# Side-chain preferences of a nanobody against a Bacteroidales FHA domain

The surface covered by the nanobody combines hydrophobic side chains on β-strands with neighboring loops that offer aromatic rings and backbone groups. It belongs to an FHA domain-containing protein from Bacteroidales, and the sequence used may represent only one domain.

Target sequence: MKLLKIGSSSSSNIVLNSEFVSSHHAEILLLDSGEIILEDKNSTNGTFVGGKKITPNKEVTLNSAAF

Starting nanobody: QVQLQESGGGTVQPGGSLKLSCSAAPEPGFIIFAVGWFRQAPGQEREFVAGIDSFDGSTYYADSVKGRFTISRDNAMNAVYLQMNSVKAEDTAVYYCAAQVIQLGGPTTDGYDYWGQGTQVTVSS

Predicted complex (target, then binder):
């Protein structure tokens, strides 16, 4: 199980230099099962998967096998 | 936006081998979390071939290609490969790579999974 912080802050695990990315934008939790859990941390401009904005502060499971 | 480009297609004899490549170029604010290969023969629906997770490298294969095809990645080259061995006539198709992404901020896009333009594989005697 591994937590990745995503944002424009240099302290993030994944640093994205875009004017639309918040300093603490989102987090990804990588489960030992291979499941990917995404959470928007109440970002200014939102987090989108499949063209849809995910609900802030709510965990969303990404299904890479659903190709 | 994420730009995907396939290469390595061509003509191969039955039982032969071919390696396809998919290069990805995500713009800032996009994170690729999965890449897959699909194929479409004339008059048929596009079908899944193989996929790979961008974080832990877990792989997935259609039953029709298991044991013959291998998907792999090179994070340093930002590339994904499909090694096709023991090819059969039924493998003849246009092969596409596609990416699933997380978009962080910015103007809303349509949010499509991103697709390459395709590369032709022809298995012929």
């Amino acid at each position: 199980m591994k937590l990745l912080k995503i944002g424009s802050s240099s302290s993030s695990n994944i640093v994205l230099n875009s004017e639309f990315v918040s300093s603490h934008h989102a987090e990804i939790l990588l489960l030992d099962s291979g499941e990917i859990i995404l959470e928007d941390k109440n970002s200014t401009n939102g987090t989108f998967v499949g063209g849809k904005k995910i609900t802030p502060n709510k965990e969303v499971t990404l299904n890479s096998a659903a190709f | 936006q994420v730009q995907l480009q396939e290469s390595g297609g061509g003509t191969v004899q039955p039982g032969g081998s071919l390696k396809l490549s998919c290069s990805a170029a995500p713009e800032p604010g996009f994170i690729i979390f999965a890449v897959g290969w699909f194929r479409q023969a004339p008059g048929q629906e596009r079908e899944f071939v193989a996929g790979i997770d961008s974080f832990d490298g877990s792989t997935y294969y259609a039953d029709s290609v298991k044991g013959r095809f291998t998907i792999s990645r090179d994070n340093a080259m930002n590339a994904v490969y499909l090694q096709m061995n023991s090819v059969k006539a039924e493998d003849t198709a246009v092969y596409y790579c596609a990416a699933q992404v997380i978009q962080l901020g910015g103007p809303t896009t349509d949010g499509y999974d991103y697709w390459g333009q395709g590369t032709q594989v022809t298995v012929s005697s």

All structures and outcomes described here come from computation, and none from experiment. Residues are numbered sequentially along each chain, not by an antibody scheme. Each step makes substitutions in the parent, the best nanobody so far, and is compared with it.

## 1. D56N

In CDR2, D56 only grazes target G34. Replacing it with asparagine is predicted to be advantageous, and D56N enters the parent. N56 hydrogen-bonds to the backbone of G34, plausibly because an amide can donate a hydrogen bond where a carboxylate cannot.

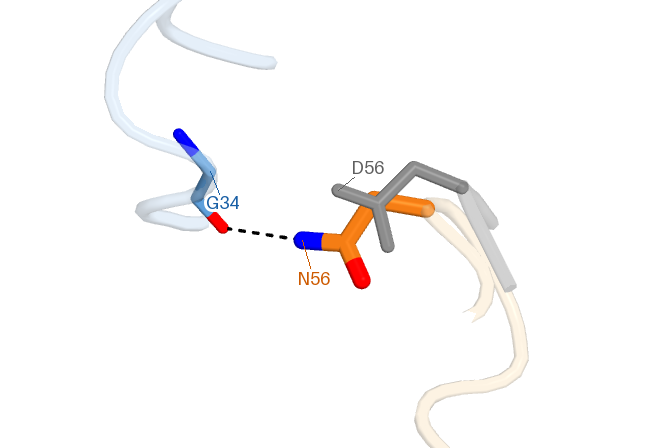
D56N beside target G34, with the old side chain gray, the new one orange and target residues blue, as in all close-ups. Dashes in these pictures mark polar contacts in a single prediction; the text follows the consensus of the predictions, so the two can differ.

## 2. F33M/G105S

F33 in CDR1 rests on target V49, L62 and S64, while G105 in CDR3 forms a backbone hydrogen bond with target G46. The pair gives a predicted loss. M33 retains only L62 and S105 loses the bond, so either substitution could be responsible.

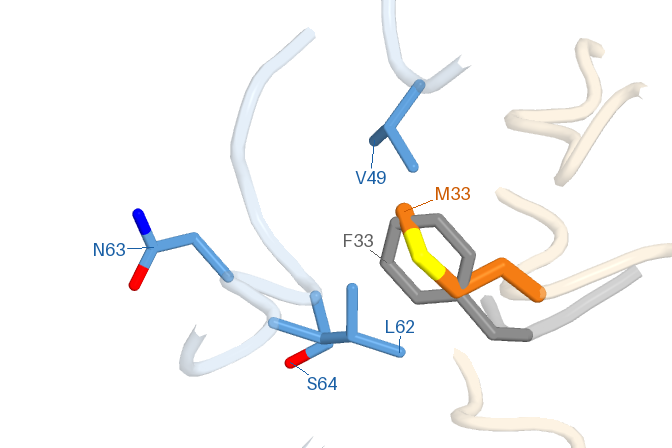
F33M with target V49, L62, N63 and S64.

## 3. F33L/G36A

The same F33, lying on target V49, L62 and S64, changes together with CDR1 residue G36, which skims target F67. The result is predicted to be severely damaging. L33 reaches only L62, and A36 has no steady target contact. Leucine may cover the patch less well than a ring, although the alanine could also contribute.

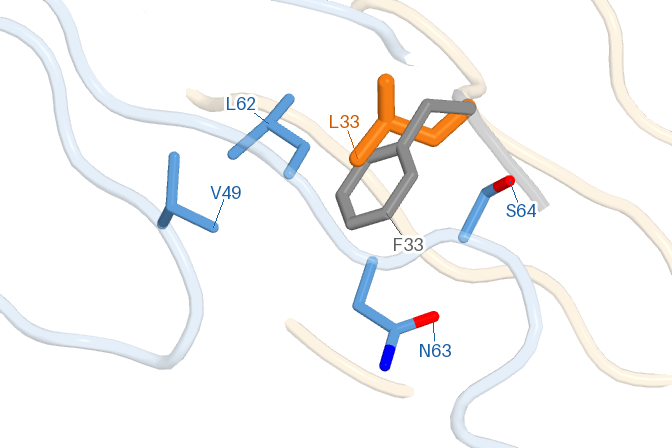
F33L with target V49, L62, N63 and S64.

## 4. G29R/D53I

G29 in CDR1 brushes target L16, S18 and V21, and D53 in CDR2 hydrogen-bonds to target S64. The substitutions are predicted to be tolerated, without displacing the parent. R29 meets target F20 and I53 lies against S64, perhaps offsetting the lost hydrogen bond.

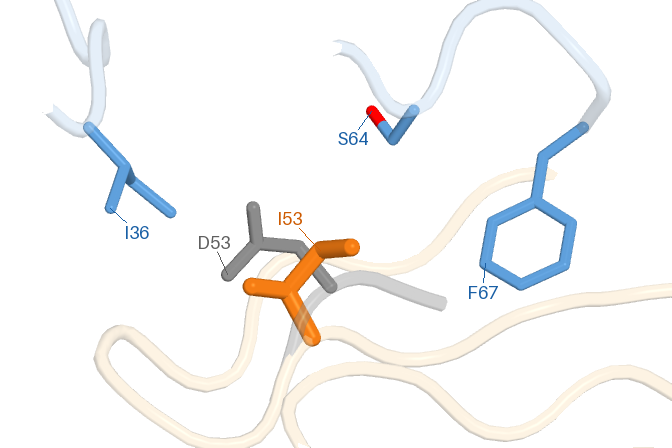
D53I with target I36, S64 and F67.

## 5. I102T/Q103K

In CDR3, I102 contacts target L38 and L62, and Q103 pairs its backbone with that of target F48. The calculation strongly disfavors this variant. K103 preserves the pairing, while T102 trades its leucine contacts for a hydrogen bond to the F48 backbone. A polar group may be poorly suited to this hydrophobic site, but the lysine's share is unresolved.

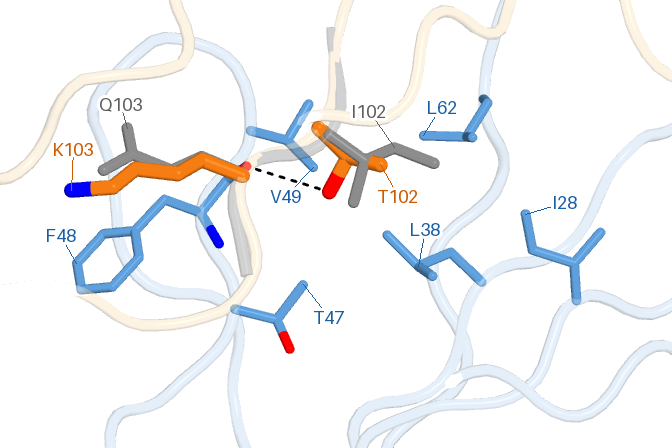
I102T/Q103K with target I28, L38, T47, F48, V49 and L62.

## 6. F55L/N56H/Y112S

In CDR2, F55 covers target L4, I28, L30 and I36, and N56 bonds to target G34. Y112 in CDR3 touches target G50. Little change is predicted, and the parent stands. L55 keeps all but L4, H56 contacts L30 and G34 and bonds to the backbone of target L31, and S112 has no steady partner. The histidine's new contacts may balance the losses.

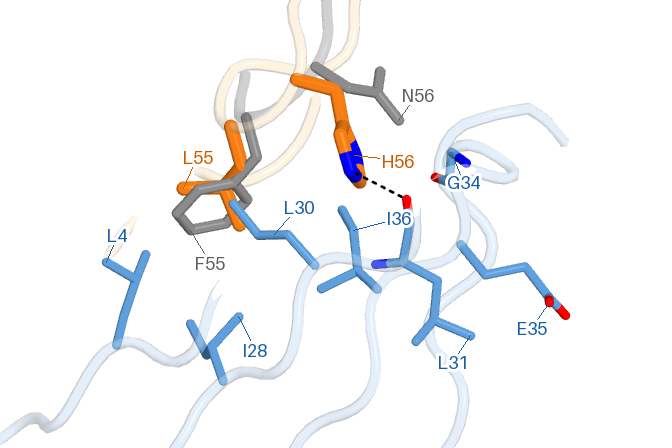
F55L/N56H with target L4, I28, L30, L31, G34, E35 and I36.

## 7. G29I/D53A

G29 lies loosely near target L16, S18 and V21, and D53 bonds to target S64. This pair is neutral in the calculation and is not retained. Both new side chains make only glancing contact, suggesting that neither position contributes much.

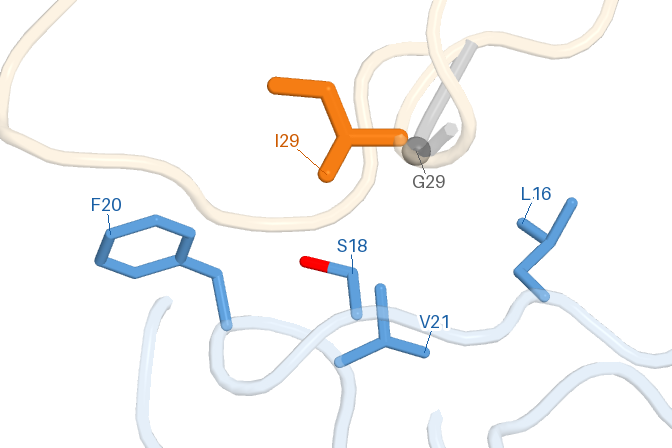
G29I with target L16, S18, F20 and V21.

## 8. Q100F/Q103L

Q100 in CDR3 leans on target F67, and Q103 pairs with the backbone of target F48. The variant is predicted to be tolerated, but the parent is kept. F100 adds target A66, and L103 lies against F48 while preserving the pairing. These additions may be canceled by the loss of contacts from binder A34 and D53 to target S64.

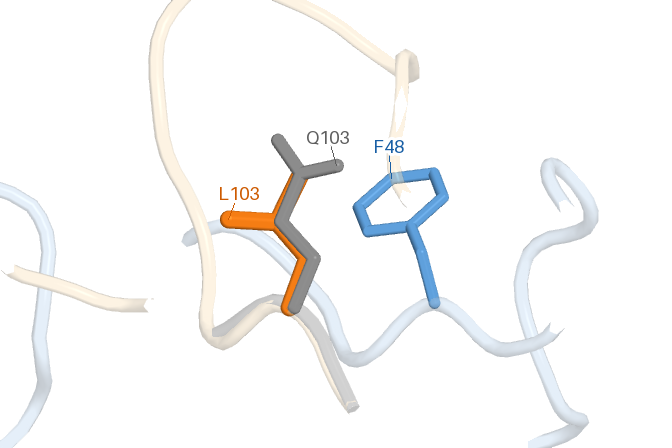
Q103L beside target F48.

## 9. D53G

Here the side chain that hydrogen-bonds to target S64 is removed on its own. There is neither a predicted gain nor a loss, and the parent is unchanged. G53 scarcely reaches S64, so the bond appears dispensable, consistent with the isoleucine and alanine variants.

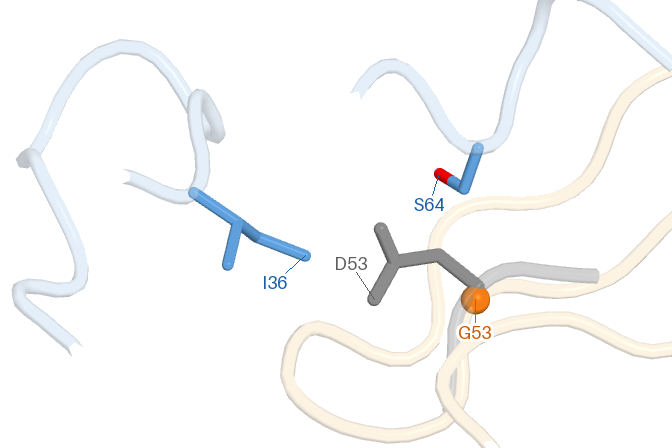
D53G with target I36 and S64.

## 10. P28T/D53G/Q100R

P28 in CDR1 grazes target N17 and S18, D53 bonds to target S64, and Q100 rests on target F67. Together the substitutions are predicted to stabilize the complex, and all are carried forward. T28 settles against target L16 and N17. R100 keeps F67 and hydrogen-bonds to the backbone of target N63 and A66, as suits a long side chain rich in donors. Since D53G alone is neutral, the gain probably comes from T28, R100 or both.

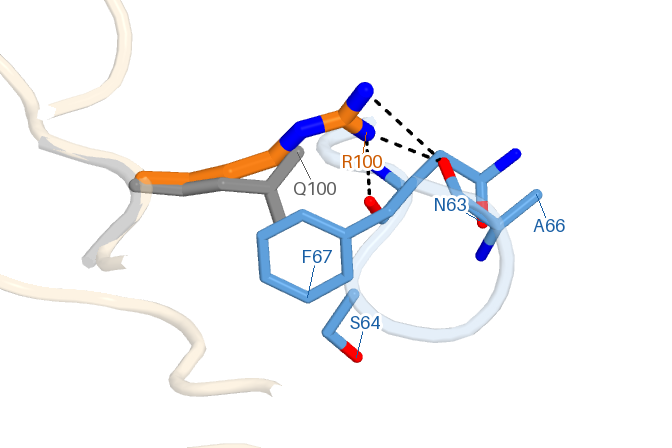
Q100R with target N63, S64, A66 and F67.

## 11. I31R/V35F/Y60N

In CDR1, I31 sits on target I6, I14 and L16, and V35 skims target F67. Y60 in CDR2 contacts target A65. A large predicted loss follows. R31 retains only I14, F35 remains marginal, and N60 hardly reaches A65. Placing a charge among aliphatic side chains is a plausible cause, although it is not isolated.

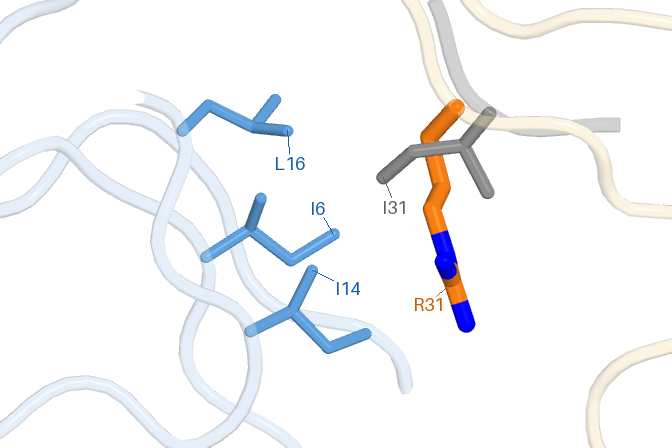
I31R with target I6, I14 and L16.

## 12. T28F/I102L/Q103G

T28 contacts target L16 and N17, I102 lies among target L38, V49 and L62, and Q103 pairs with target F48. The combination is predicted to be highly damaging. The model cannot place this nanobody with confidence, so there are no reliable contacts to explain the result.

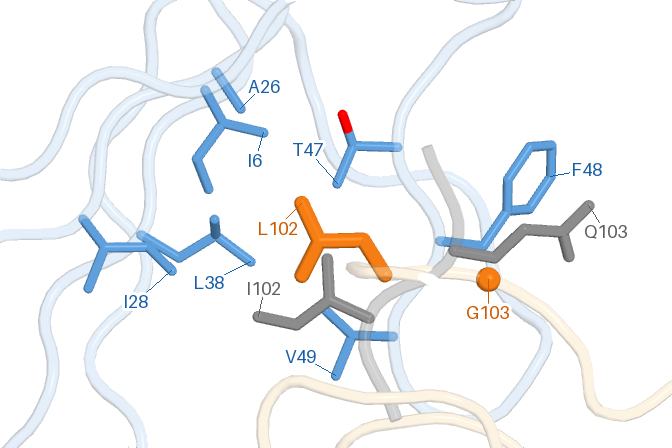
I102L/Q103G with target I6, A26, I28, L38, T47, F48 and V49.

## 13. G106Y

G106 in CDR3 lightly touches target F20 and N45. Tyrosine here is disfavored by the calculation. The ring merely brushes target F20 and F48, while binder P107 moves from F20 to F48 and binder L104 loses target I6. The added bulk may distort the loop without finding a pocket.

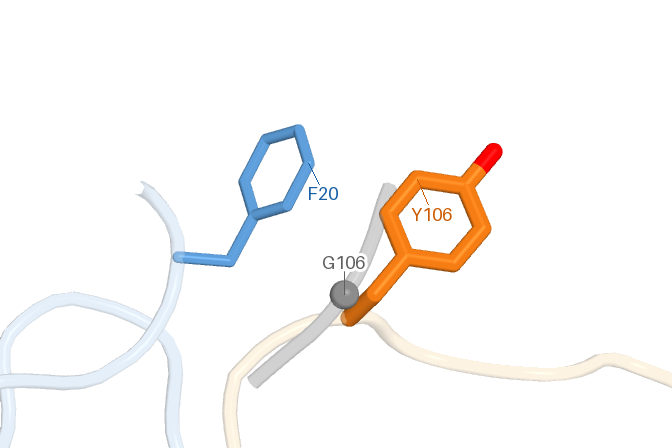
G106Y beside target F20.

## 14. F55L/L104F

F55 covers target L4, I28, L30 and I36, and L104 in CDR3 contacts target I6, L16 and H25. The calculation favors this pair, which joins the parent. L55 keeps only I28 and I36, whereas F104 extends to target A26, L38 and T47 as well, and the backbone of binder G105 gains a hydrogen bond to H25. Better filling of a largely hydrophobic pocket by the ring is the likely reason, though L104F is not tested alone.

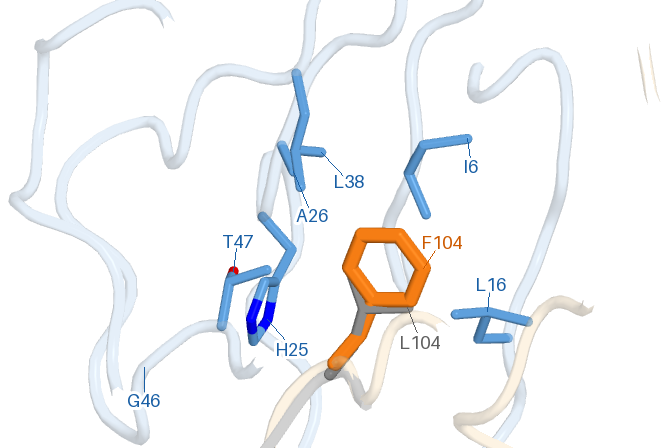
L104F with target I6, L16, H25, A26, L38, G46 and T47.

## 15. Q103I

In this parent, Q103 both pairs with the backbone of target F48 and lies against that residue. Isoleucine is predicted to destabilize the complex markedly. The backbone bond survives, but both I103 and binder T109 lose their packing against F48. Leucine makes that contact and is tolerated alongside Q100F, so the difficulty may be β-branching rather than hydrophobicity.

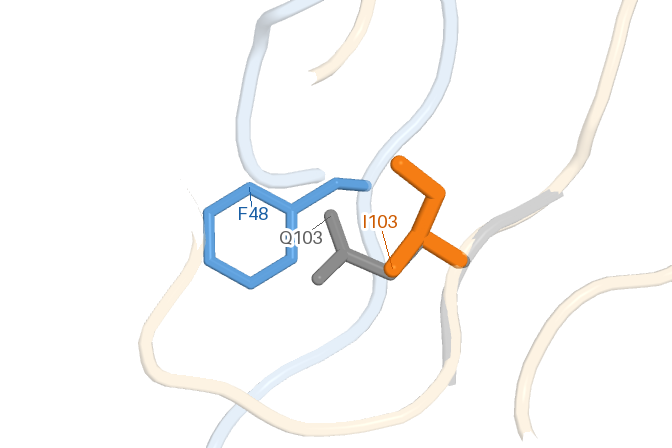
Q103I beside target F48.

## 16. F33N

The ring of F33 spans target V49, L62 and S64. This single substitution brings a large predicted loss. N33 only skims target I36, L62 and S64, and binder A34 also loses S64. Read with the methionine and leucine variants, this suggests that the patch needs a broad hydrophobic face.

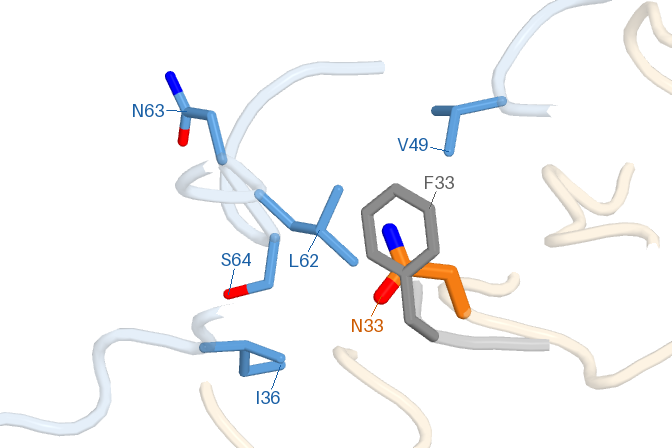
F33N with target I36, V49, L62, N63 and S64.

## What the target wants from a binder

The best design comes from step 14 and carries P28T/D53G/F55L/D56N/Q100R/L104F. The calculation favors it greatly over the starting nanobody and models its interface with confidence.

Final nanobody: QVQLQESGGGTVQPGGSLKLSCSAAPETGFIIFAVGWFRQAPGQEREFVAGIGSLNGSTYYADSVKGRFTISRDNAMNAVYLQMNSVKAEDTAVYYCAARVIQFGGPTTDGYDYWGQGTQVTVSS

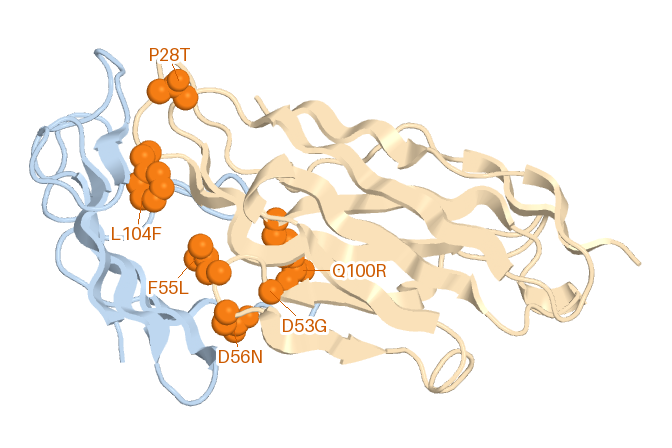
The final complex, with the target pale blue, the binder pale orange and side chains that differ from the start as orange spheres.

The predictions favor a hydrophobic center, with binder F33 on target V49 and L62, and binder F104 in the pocket bounded by target I6, L16, H25 and L38. Isoleucines at binder positions 31 and 102 appear worth keeping, although they are changed only in combinations. Binder position 55 accepts leucine or phenylalanine against target I28 and I36.

Around this center, the calculation favors hydrogen bonds to the target backbone, from binder N56 to G34 and probably from binder R100 to A66. The CDR3 backbone pairs with target G46, F48 and G50, and is best left with glutamine at 103 and glycines at 105 and 106. Binder positions 29 and 53 seem permissive. The predictions argue against losing the ring at 33, β-branching at 103, bulk at 106 and, less certainly, polar or charged side chains at 31 and 102.